# Minibinder variants against UPF0102 protein Cphy_2398

The target is UPF0102 protein Cphy_2398 from *Lachnoclostridium phytofermentans*.

Target sequence: MNKKVEGLTKETEAANYLSEQGYQILARNYRCRLGEIDIVARENGYLVFVEVKYRTNVEKGFPEEAITIQKQRRITNTAKYYLLVNRLPESTPCRFDVVVMLKEEIRLIKNAFDAYGS

Starting binder sequence: MSIEELKRKLRKLKRKMYRMLQSGPDGTEADFRVAVREAEALIREFEKMGTDEKELIFDVKEVKRFVFLLSDDFFQ

In silico complex, binder last:
């Protein structure tokens, strides 16, 4: 019986993919009152906050158009909370990436958007 | 107020603000306003001291970061 297996999140596939790309996964489903971040990772000297998106077709457009300003704000503030709780300065090198999953293809978009209010 | 008393009060306030952000059930607007007023008072005490004590400067910066995040949450 396998009722929860389809519930295996695309986030798990994304995390595995990122690990193969050299990311160190630090947290998954990071939440606070301000919002949620799907994956927190470290890569190439950056603290990276990753949004995972699943699509049946990739439409023309750029990652920032696929993530509303409101969502970018919530991700940014949740990232600032992560820094504060972990005693990291606001000057910590940070990046916001998106993993887009389409059928069996995975695309990684580095620097998908800038910190809101920066 | 002494430097040590101010540090203690700032740390207590930080813990309160941390709990408000950690998915506290409702952290009311009234709770937020009380915390902000306390933060402003403690920051004024810090400014009066004119000290360059590094731990205190760090504590004040963290309080300001918490206030910013709480303020943004209430004005979304």
């Amino acid at each position: 019986m396998n009722k929860k297996v389809e519930g295996l999140t695309k986030e798990t596939e994304a995390a595995n993919y990122l690990s193969e790309q050299g990311y160190q996964i630090l947290a998954r489903n990071y939440r606070c009152r301000l919002g949620e971040i799907d994956i927190v990772a470290r890569e190439n000297g950056y603290l990276v906050f990753v949004e995972v998106k699943y699509r049946t077709n990739v439409e023309k457009g750029f990652p920032e158009e696929a993530i509303t300003i409101q969502k970018q704000r919530r991700i940014t503030n949740t990232a600032k909370y992560y820094l504060l709780v972990n005693r990291l300065p606001e000057s910590t090198p940070c990046r916001f990436d998106v993993v887009v999953m389409l059928k069996e293809e995975i695309r990684l978009i580095k620097n998908a958007f800038d910190a809101y209010g920066s | 107020m002494s430097i040590e008393e101010l540090k203690r009060k700032l740390r207590k306030l930080k813990r309160k603000m941390y709990r408000m952000l950690q998915s506290g059930p409702d952290g009311t607007e009234a709770d937020f306003r009380v915390a902000v007023r306390e933060a402003e008072a403690l920051i004024r005490e810090f400014e009066k001291m004119g000290t360059d004590e590094k731990e205190l400067i760090f504590d004040v910066k963290e309080v300001k970061r918490f206030v910013f995040l709480l303020s943004d949450d209430f004005f979304q």

All structures and binding outcomes described here are computed, not measured.

## Step 1: p.Tyr18Asn

Binder Tyr18, in helix 1, rests against target Tyr81 and Val85. The p.Tyr18Asn variant gives a large gain in predicted affinity and becomes the best design so far. Asn18 gives up Val85 but stays against Tyr81 and hydrogen-bonds to it. The site probably accommodates a compact side chain more easily than a bulky ring.

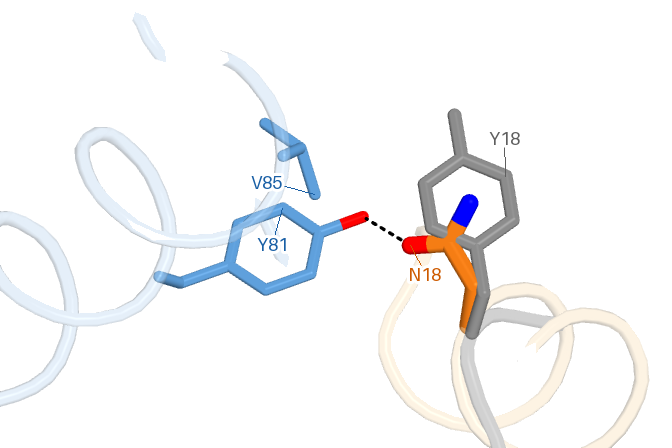
Binder p.Tyr18Asn, with the old side chain gray, the new one orange, and target Tyr81 and Val85 blue. Here and below, any dashes link polar atoms that lie close in one sampled model; the text goes by what most predictions agree on, which may be fewer bonds.

## Step 2: p.Leu21Met/p.Arg65Met/p.Ser71Asn/p.Gln76Asn

Binder Leu21 contacts target Arg33, Leu34 and Tyr81, while binder Arg65 contacts target Leu84, Leu88 and Glu90. The binder's Ser71 has no stable partner, and its terminal Gln76 meets target Arg73. What happens to predicted binding is that it stays about the same, and the set is not kept. Met21 preserves its contacts, Met65 loses Leu88, Asn71 remains unengaged and Asn76 only grazes Arg73. Opposing effects may cancel.

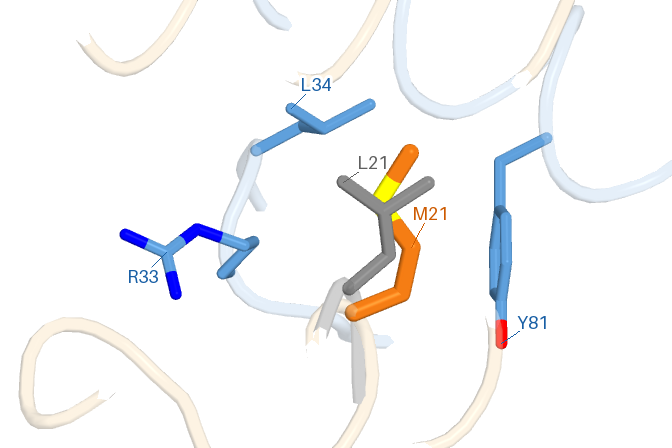
Binder p.Leu21Met beside target Arg33, Leu34 and Tyr81.

## Step 3: p.Arg65Met

Binder Arg65, in helix 3, lies along target Leu84 and Glu90 and hydrogen-bonds to the backbone of target Leu88. On its own, p.Arg65Met pushes predicted binding downward and is dropped. Methionine preserves the packing but cannot donate the hydrogen bond, which likely contributes to the loss.

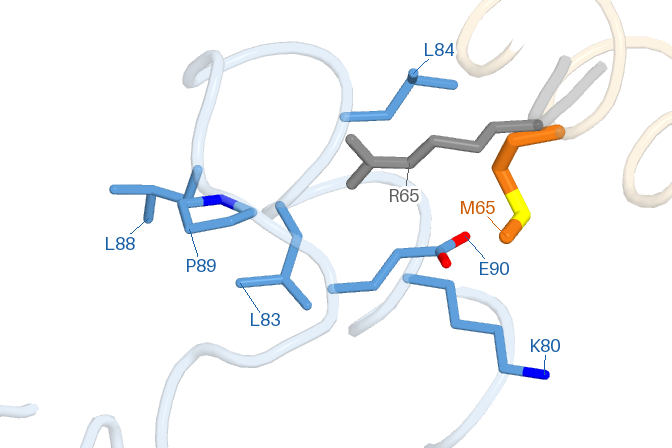
Binder p.Arg65Met beside target Leu84, Leu88 and Glu90.

## Step 4: p.Arg65Phe

An aromatic ring replaces the binder arginine that reaches target Leu84, Leu88 and Glu90. With p.Arg65Phe, the modelled association seems to deteriorate sharply, so arginine stays. The binder cannot be placed reliably, leaving its new contacts unknown. A rigid ring may fit poorly where a flexible chain lay.

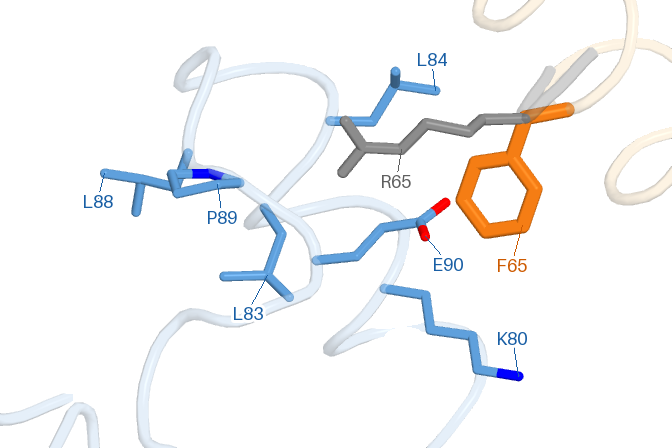
Binder p.Arg65Phe with target Leu84, Leu88 and Glu90.

## Step 5: p.Leu21Met

Binder Leu21, in helix 1, sits against target Leu34 and Tyr81, and its backbone hydrogen-bonds to that of target Arg33. With p.Leu21Met in place, predicted binding stays roughly level, and leucine is retained. Met21 makes the same contacts, suggesting that either hydrophobic side chain fills this space adequately.

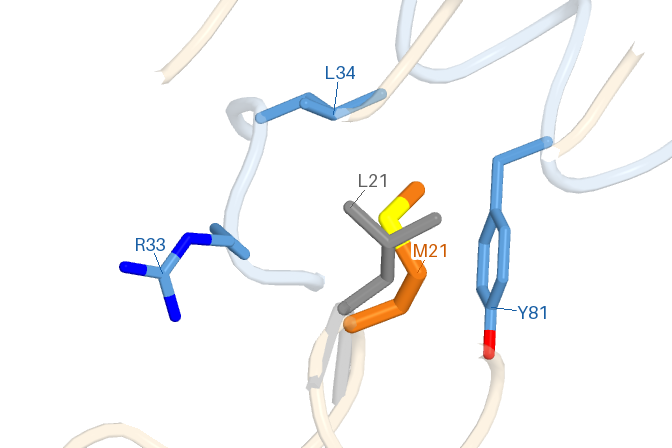
Binder p.Leu21Met with target Arg33, Leu34 and Tyr81.

## Step 6: p.Arg65His

Histidine replaces binder Arg65, which extends past target Leu84 and Glu90 to the Leu88 backbone. The variant shows a large loss of predicted affinity and is set aside. His65 still touches Leu84 and Glu90, but hydrogen-bonds to Glu90 instead of Leu88. That bond apparently cannot make up for arginine's reach or charge.

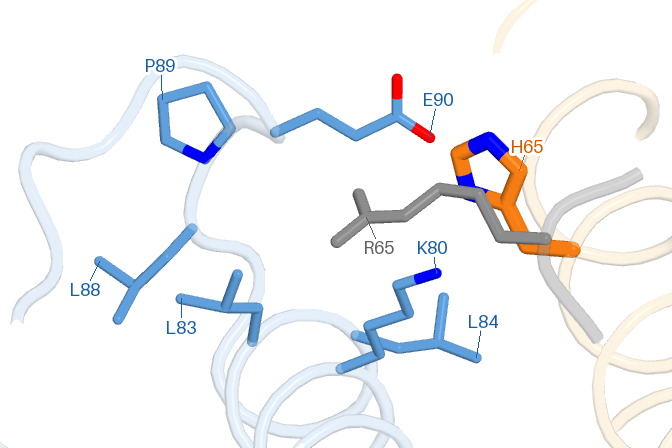
Binder p.Arg65His near target Leu84, Leu88 and Glu90.

## Step 7: p.Ser23Ala/p.Glu29Ala/p.Arg65Met/p.Asp73Phe

Binder loop residue Ser23 skims target Arg31, Cys32 and Arg33, while Glu29 in binder helix 2 has no lasting contact. Binder Arg65 bonds to target Leu88, and binder Asp73 forms a salt bridge with target Arg33. What these mutations do to predicted binding is send it far down, and none is kept.

The alanines make little or no contact. Met65 adds target Lys80 but loses Leu88, and Phe73 lies against target Arg33 and Leu34 without the salt bridge. The lost polar contacts may matter, but no single mutation can be blamed.

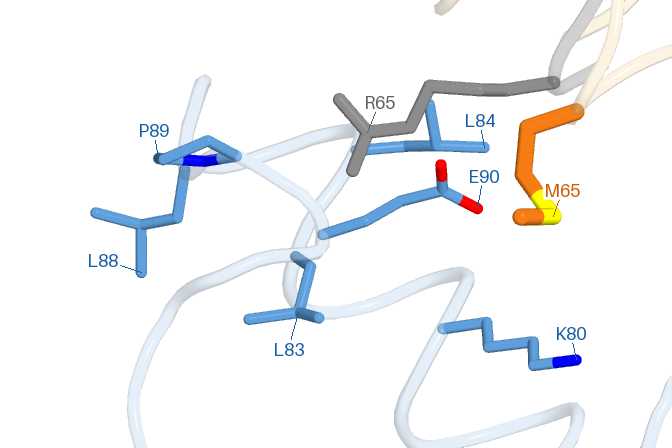
Binder p.Arg65Met near target Lys80, Leu84, Leu88 and Glu90.

## Step 8: p.Asn18Val

Binder Asn18 touches and hydrogen-bonds to target Tyr81. In essence, p.Asn18Val moves predicted binding nowhere, and asparagine remains. Val18 makes a backbone hydrogen bond with Tyr81. Since valine is nonpolar, small size seems to matter more here than a polar side chain.

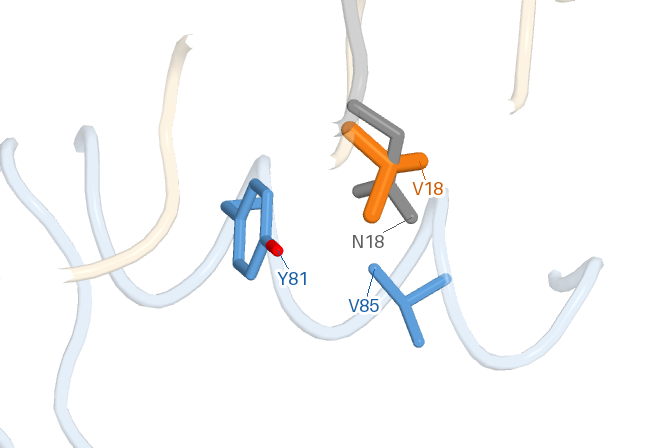
Binder p.Asn18Val beside target Tyr81 and Val85.

## Step 9: p.Arg65Val

A short, branched residue replaces binder Arg65, which spans target Leu84, Leu88 and Glu90. With p.Arg65Val, the computed association seems to deteriorate greatly, and the mutation is discarded. Val65 reaches only Leu84, so it is probably too short for this site.

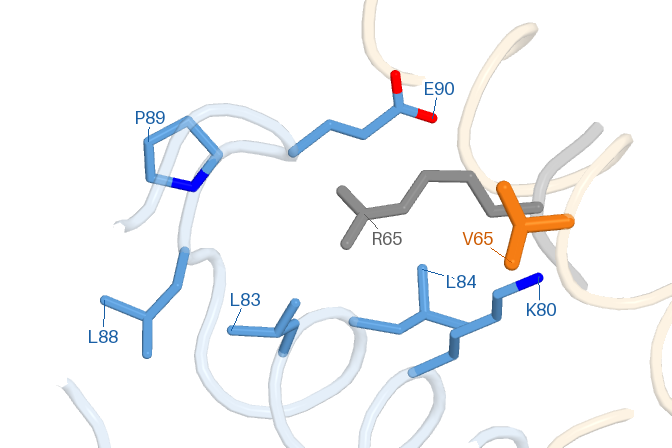
Binder p.Arg65Val with target Leu84, Leu88 and Glu90.

## Step 10: p.Asn18Phe/p.Ser23Asp/p.Arg65Met/p.Asp73Tyr

Binder Asn18, Arg65 and Asp73 make polar contacts with target Tyr81, Leu88 and Arg33, respectively, and binder Ser23 brushes target Arg31 through Arg33. With all four mutations in place, predicted binding falls, leaving the best design so far unchanged.

Phe18 meets target Tyr81 and Val85, Asp23 forms a salt bridge with target Arg31, and Tyr73 hydrogen-bonds to target Arg33. Met65 again lacks the Leu88 bond. That loss and the bulk at position 18 may outweigh the new contacts, though the effects are not separated.

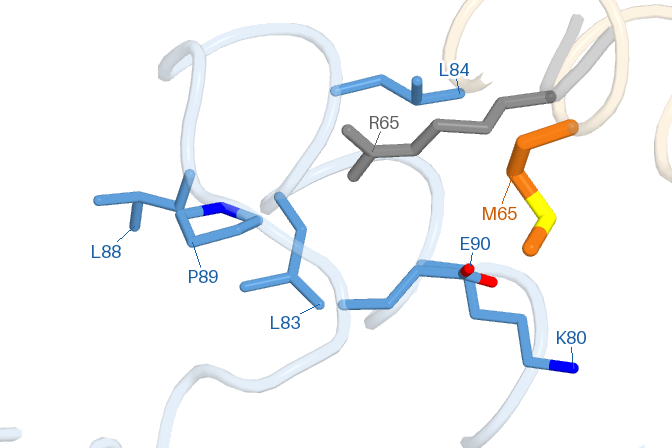
Binder p.Arg65Met beside target Lys80, Leu84, Leu88 and Glu90.

## Step 11: p.Gln22Val

Binder Gln22, in the loop after helix 1, makes only glancing contact with target Arg33 and Tyr81. The p.Gln22Val variant yields a large loss of predicted affinity and is not kept. No dependable binding arrangement emerges, and glutamine's sparse contacts do not explain the result. Valine's branching might distort the loop.

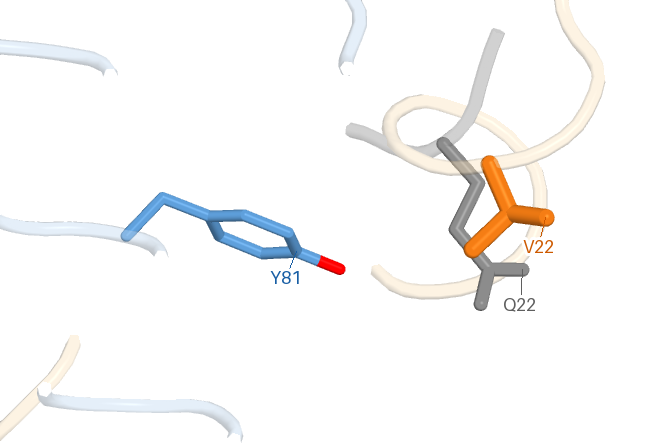
Binder p.Gln22Val near target Tyr81.

## Step 12: p.Asn18Met

A longer, nonpolar chain replaces binder Asn18, a hydrogen-bond partner of target Tyr81. What happens to predicted binding is that it goes down, so asparagine stays. Met18 contacts target Tyr81 and Val85, with a backbone hydrogen bond to Tyr81, while binder Asp26 and Gly27 lose their backbone bonds to target Arg33. The extra length may shift the binder slightly.

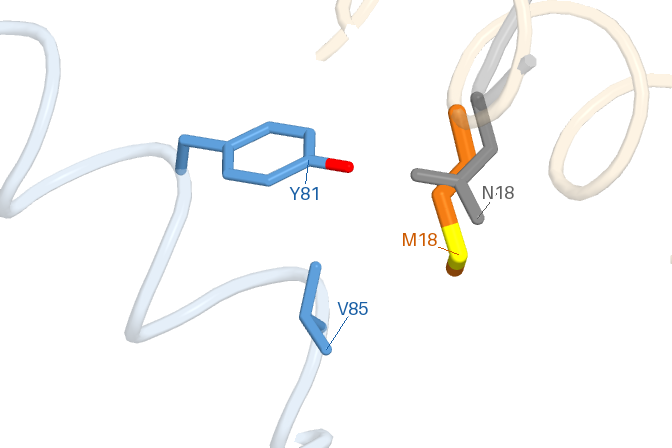
Binder p.Asn18Met with target Tyr81 and Val85.

## Step 13: p.Phe58Tyr

Binder Phe58, in helix 3, leans on target Arg87. Adding a hydroxyl through p.Phe58Tyr pushes predicted binding steeply downward, and the mutation is dropped. The modelled complex is too uncertain to supply contacts. The hydroxyl may lack room or a polar partner.

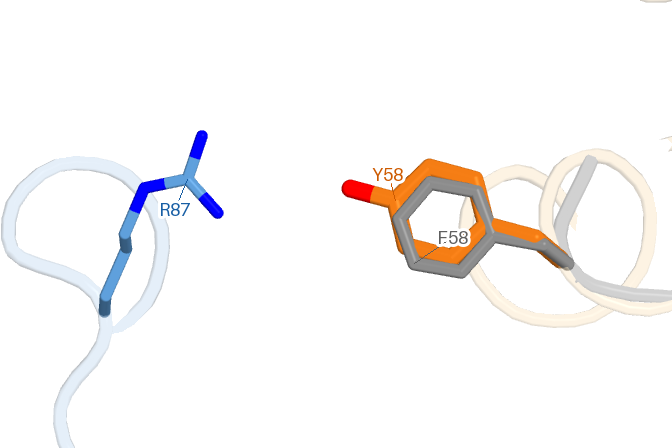
Binder p.Phe58Tyr and target Arg87, with the old binder overlaid on the new pose.

## Step 14: p.Arg65Leu

Leucine takes the place of binder Arg65 beside target Leu84, Leu88 and Glu90. With p.Arg65Leu, the modelled association seems to weaken severely, and arginine is retained. Leu65 keeps only Leu84, and binder Phe58 loses target Arg87. As with valine, hydrophobicity without reach appears insufficient.

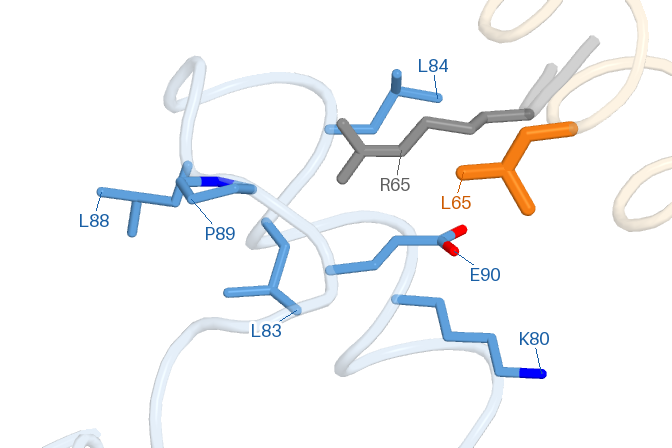
Binder p.Arg65Leu near target Leu84, Leu88 and Glu90.

## Step 15: p.Leu69Asn

Binder Leu69, in helix 3, nestles among target Leu34, Asn77, Lys80 and Tyr81. With p.Leu69Asn in place, predicted binding falls sharply, so leucine stays. The variant has no trustworthy docked position. A polar amide is probably costly to bury in this largely nonpolar pocket.

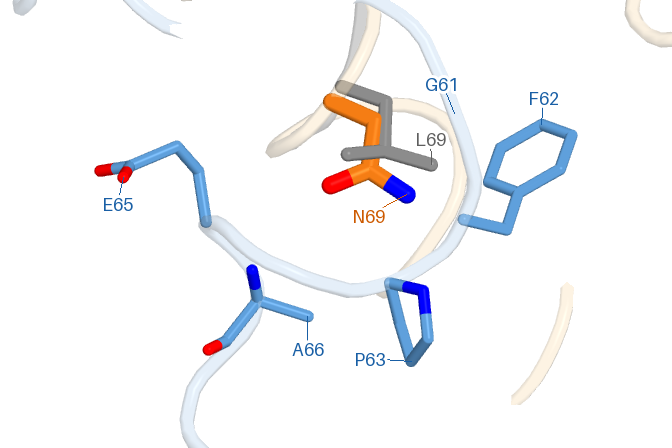
Binder p.Leu69Asn and target Gly61, Phe62, Pro63, Glu65 and Ala66, with the old binder overlaid on the new pose.

## Step 16: p.Asp73Tyr

Binder Asp73, late in helix 3, forms a salt bridge with target Arg33 and touches target Leu34. The p.Asp73Tyr variant brings a gain in predicted affinity and becomes the best design so far, alongside Asn18. Tyr73 hydrogen-bonds to Arg33 and lies against both residues. Broader packing with a polar contact preserved likely outweighs the lost charge pair.

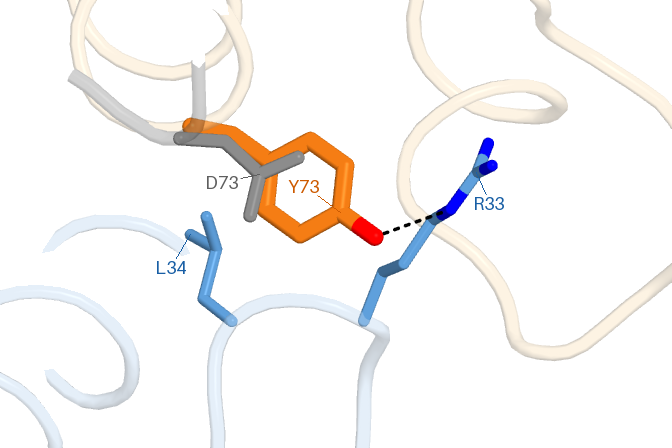
Binder p.Asp73Tyr beside target Arg33 and Leu34.

## Step 17: p.Asn18Val/p.Pro25Ser/p.Arg65Met/p.Phe66Gly

Binder Asn18 and Arg65 hydrogen-bond to target Tyr81 and Leu88, respectively. Binder loop residue Pro25 has no persistent partner, and Phe66 in binder helix 3 rests on target Leu84. What happens to predicted binding is that it goes up, and all four mutations are carried forward.

Ser25 lies against target Arg33 and hydrogen-bonds to it through backbone and side chain. Val18 contacts target Tyr81, Leu84 and Val85, and Met65 contacts target Lys80, Leu84 and Glu90. Gly66 scarcely reaches Leu84, whose backbone now accepts a hydrogen bond from binder Lys14.

Alone in an earlier background, p.Asn18Val is neutral and p.Arg65Met unfavorable. The gain may therefore reflect the new loop contacts, repacking around Leu84, or both, but no variant isolates the cause.

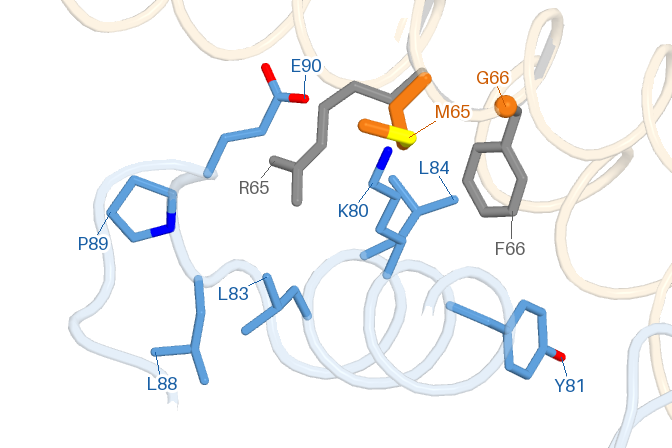
Binder p.Arg65Met/p.Phe66Gly with target Lys80, Tyr81, Leu84, Leu88 and Glu90.

## Step 18: p.Phe58Glu

Binder Phe58 now covers target Arg87, Leu88 and Pro89. Overall, p.Phe58Glu pushes predicted binding in neither direction and is not adopted. Glu58 only brushes Pro89, while binder Ser23 gains a hydrogen bond to the target Arg31 backbone. That bond, or negative charge near Arg87, may offset the lost packing.

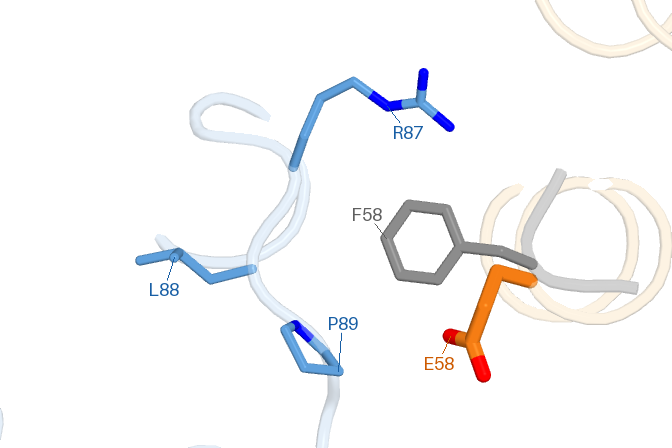
Binder p.Phe58Glu near target Arg87, Leu88 and Pro89.

## Final design and target preferences

The best design overall comes from step 17 and carries p.Tyr18Val/p.Pro25Ser/p.Arg65Met/p.Phe66Gly/p.Asp73Tyr. Its predicted binding is far better than that of the start, and its interface is modelled with confidence.

Final binder sequence: MSIEELKRKLRKLKRKMVRMLQSGSDGTEADFRVAVREAEALIREFEKMGTDEKELIFDVKEVKMGVFLLSDYFFQ

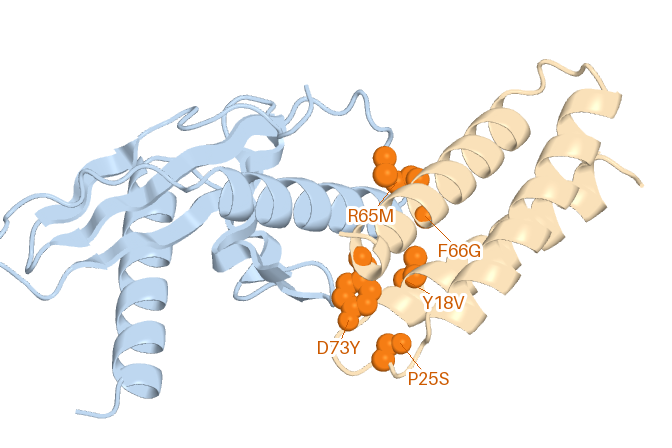
The final complex, with the target pale blue, the binder pale orange and side chains that differ from the start as orange spheres.

The predictions favor a hydrophobic center against target Leu34, Tyr81 and Leu84, with leucine at binder position 69, leucine or methionine at 21, and a compact asparagine or valine at 18. Position 65 suits a long, flexible chain. Arginine leads in single comparisons, and methionine appears in an improved design only with other mutations.

At the edges, the favored design engages target Arg33 through binder Tyr73, Ser25 and nearby backbone hydrogen bonds. Binder Asp59 and Glu62 pair with target Arg87, and binder Asp72 with target Arg73, although these acidic residues are never varied.

In the binder, the predictions disfavor large residues at 18, rings or short branched chains at 65, valine at 22, asparagine at 69 and tyrosine at 58, where phenylalanine or glutamate serves.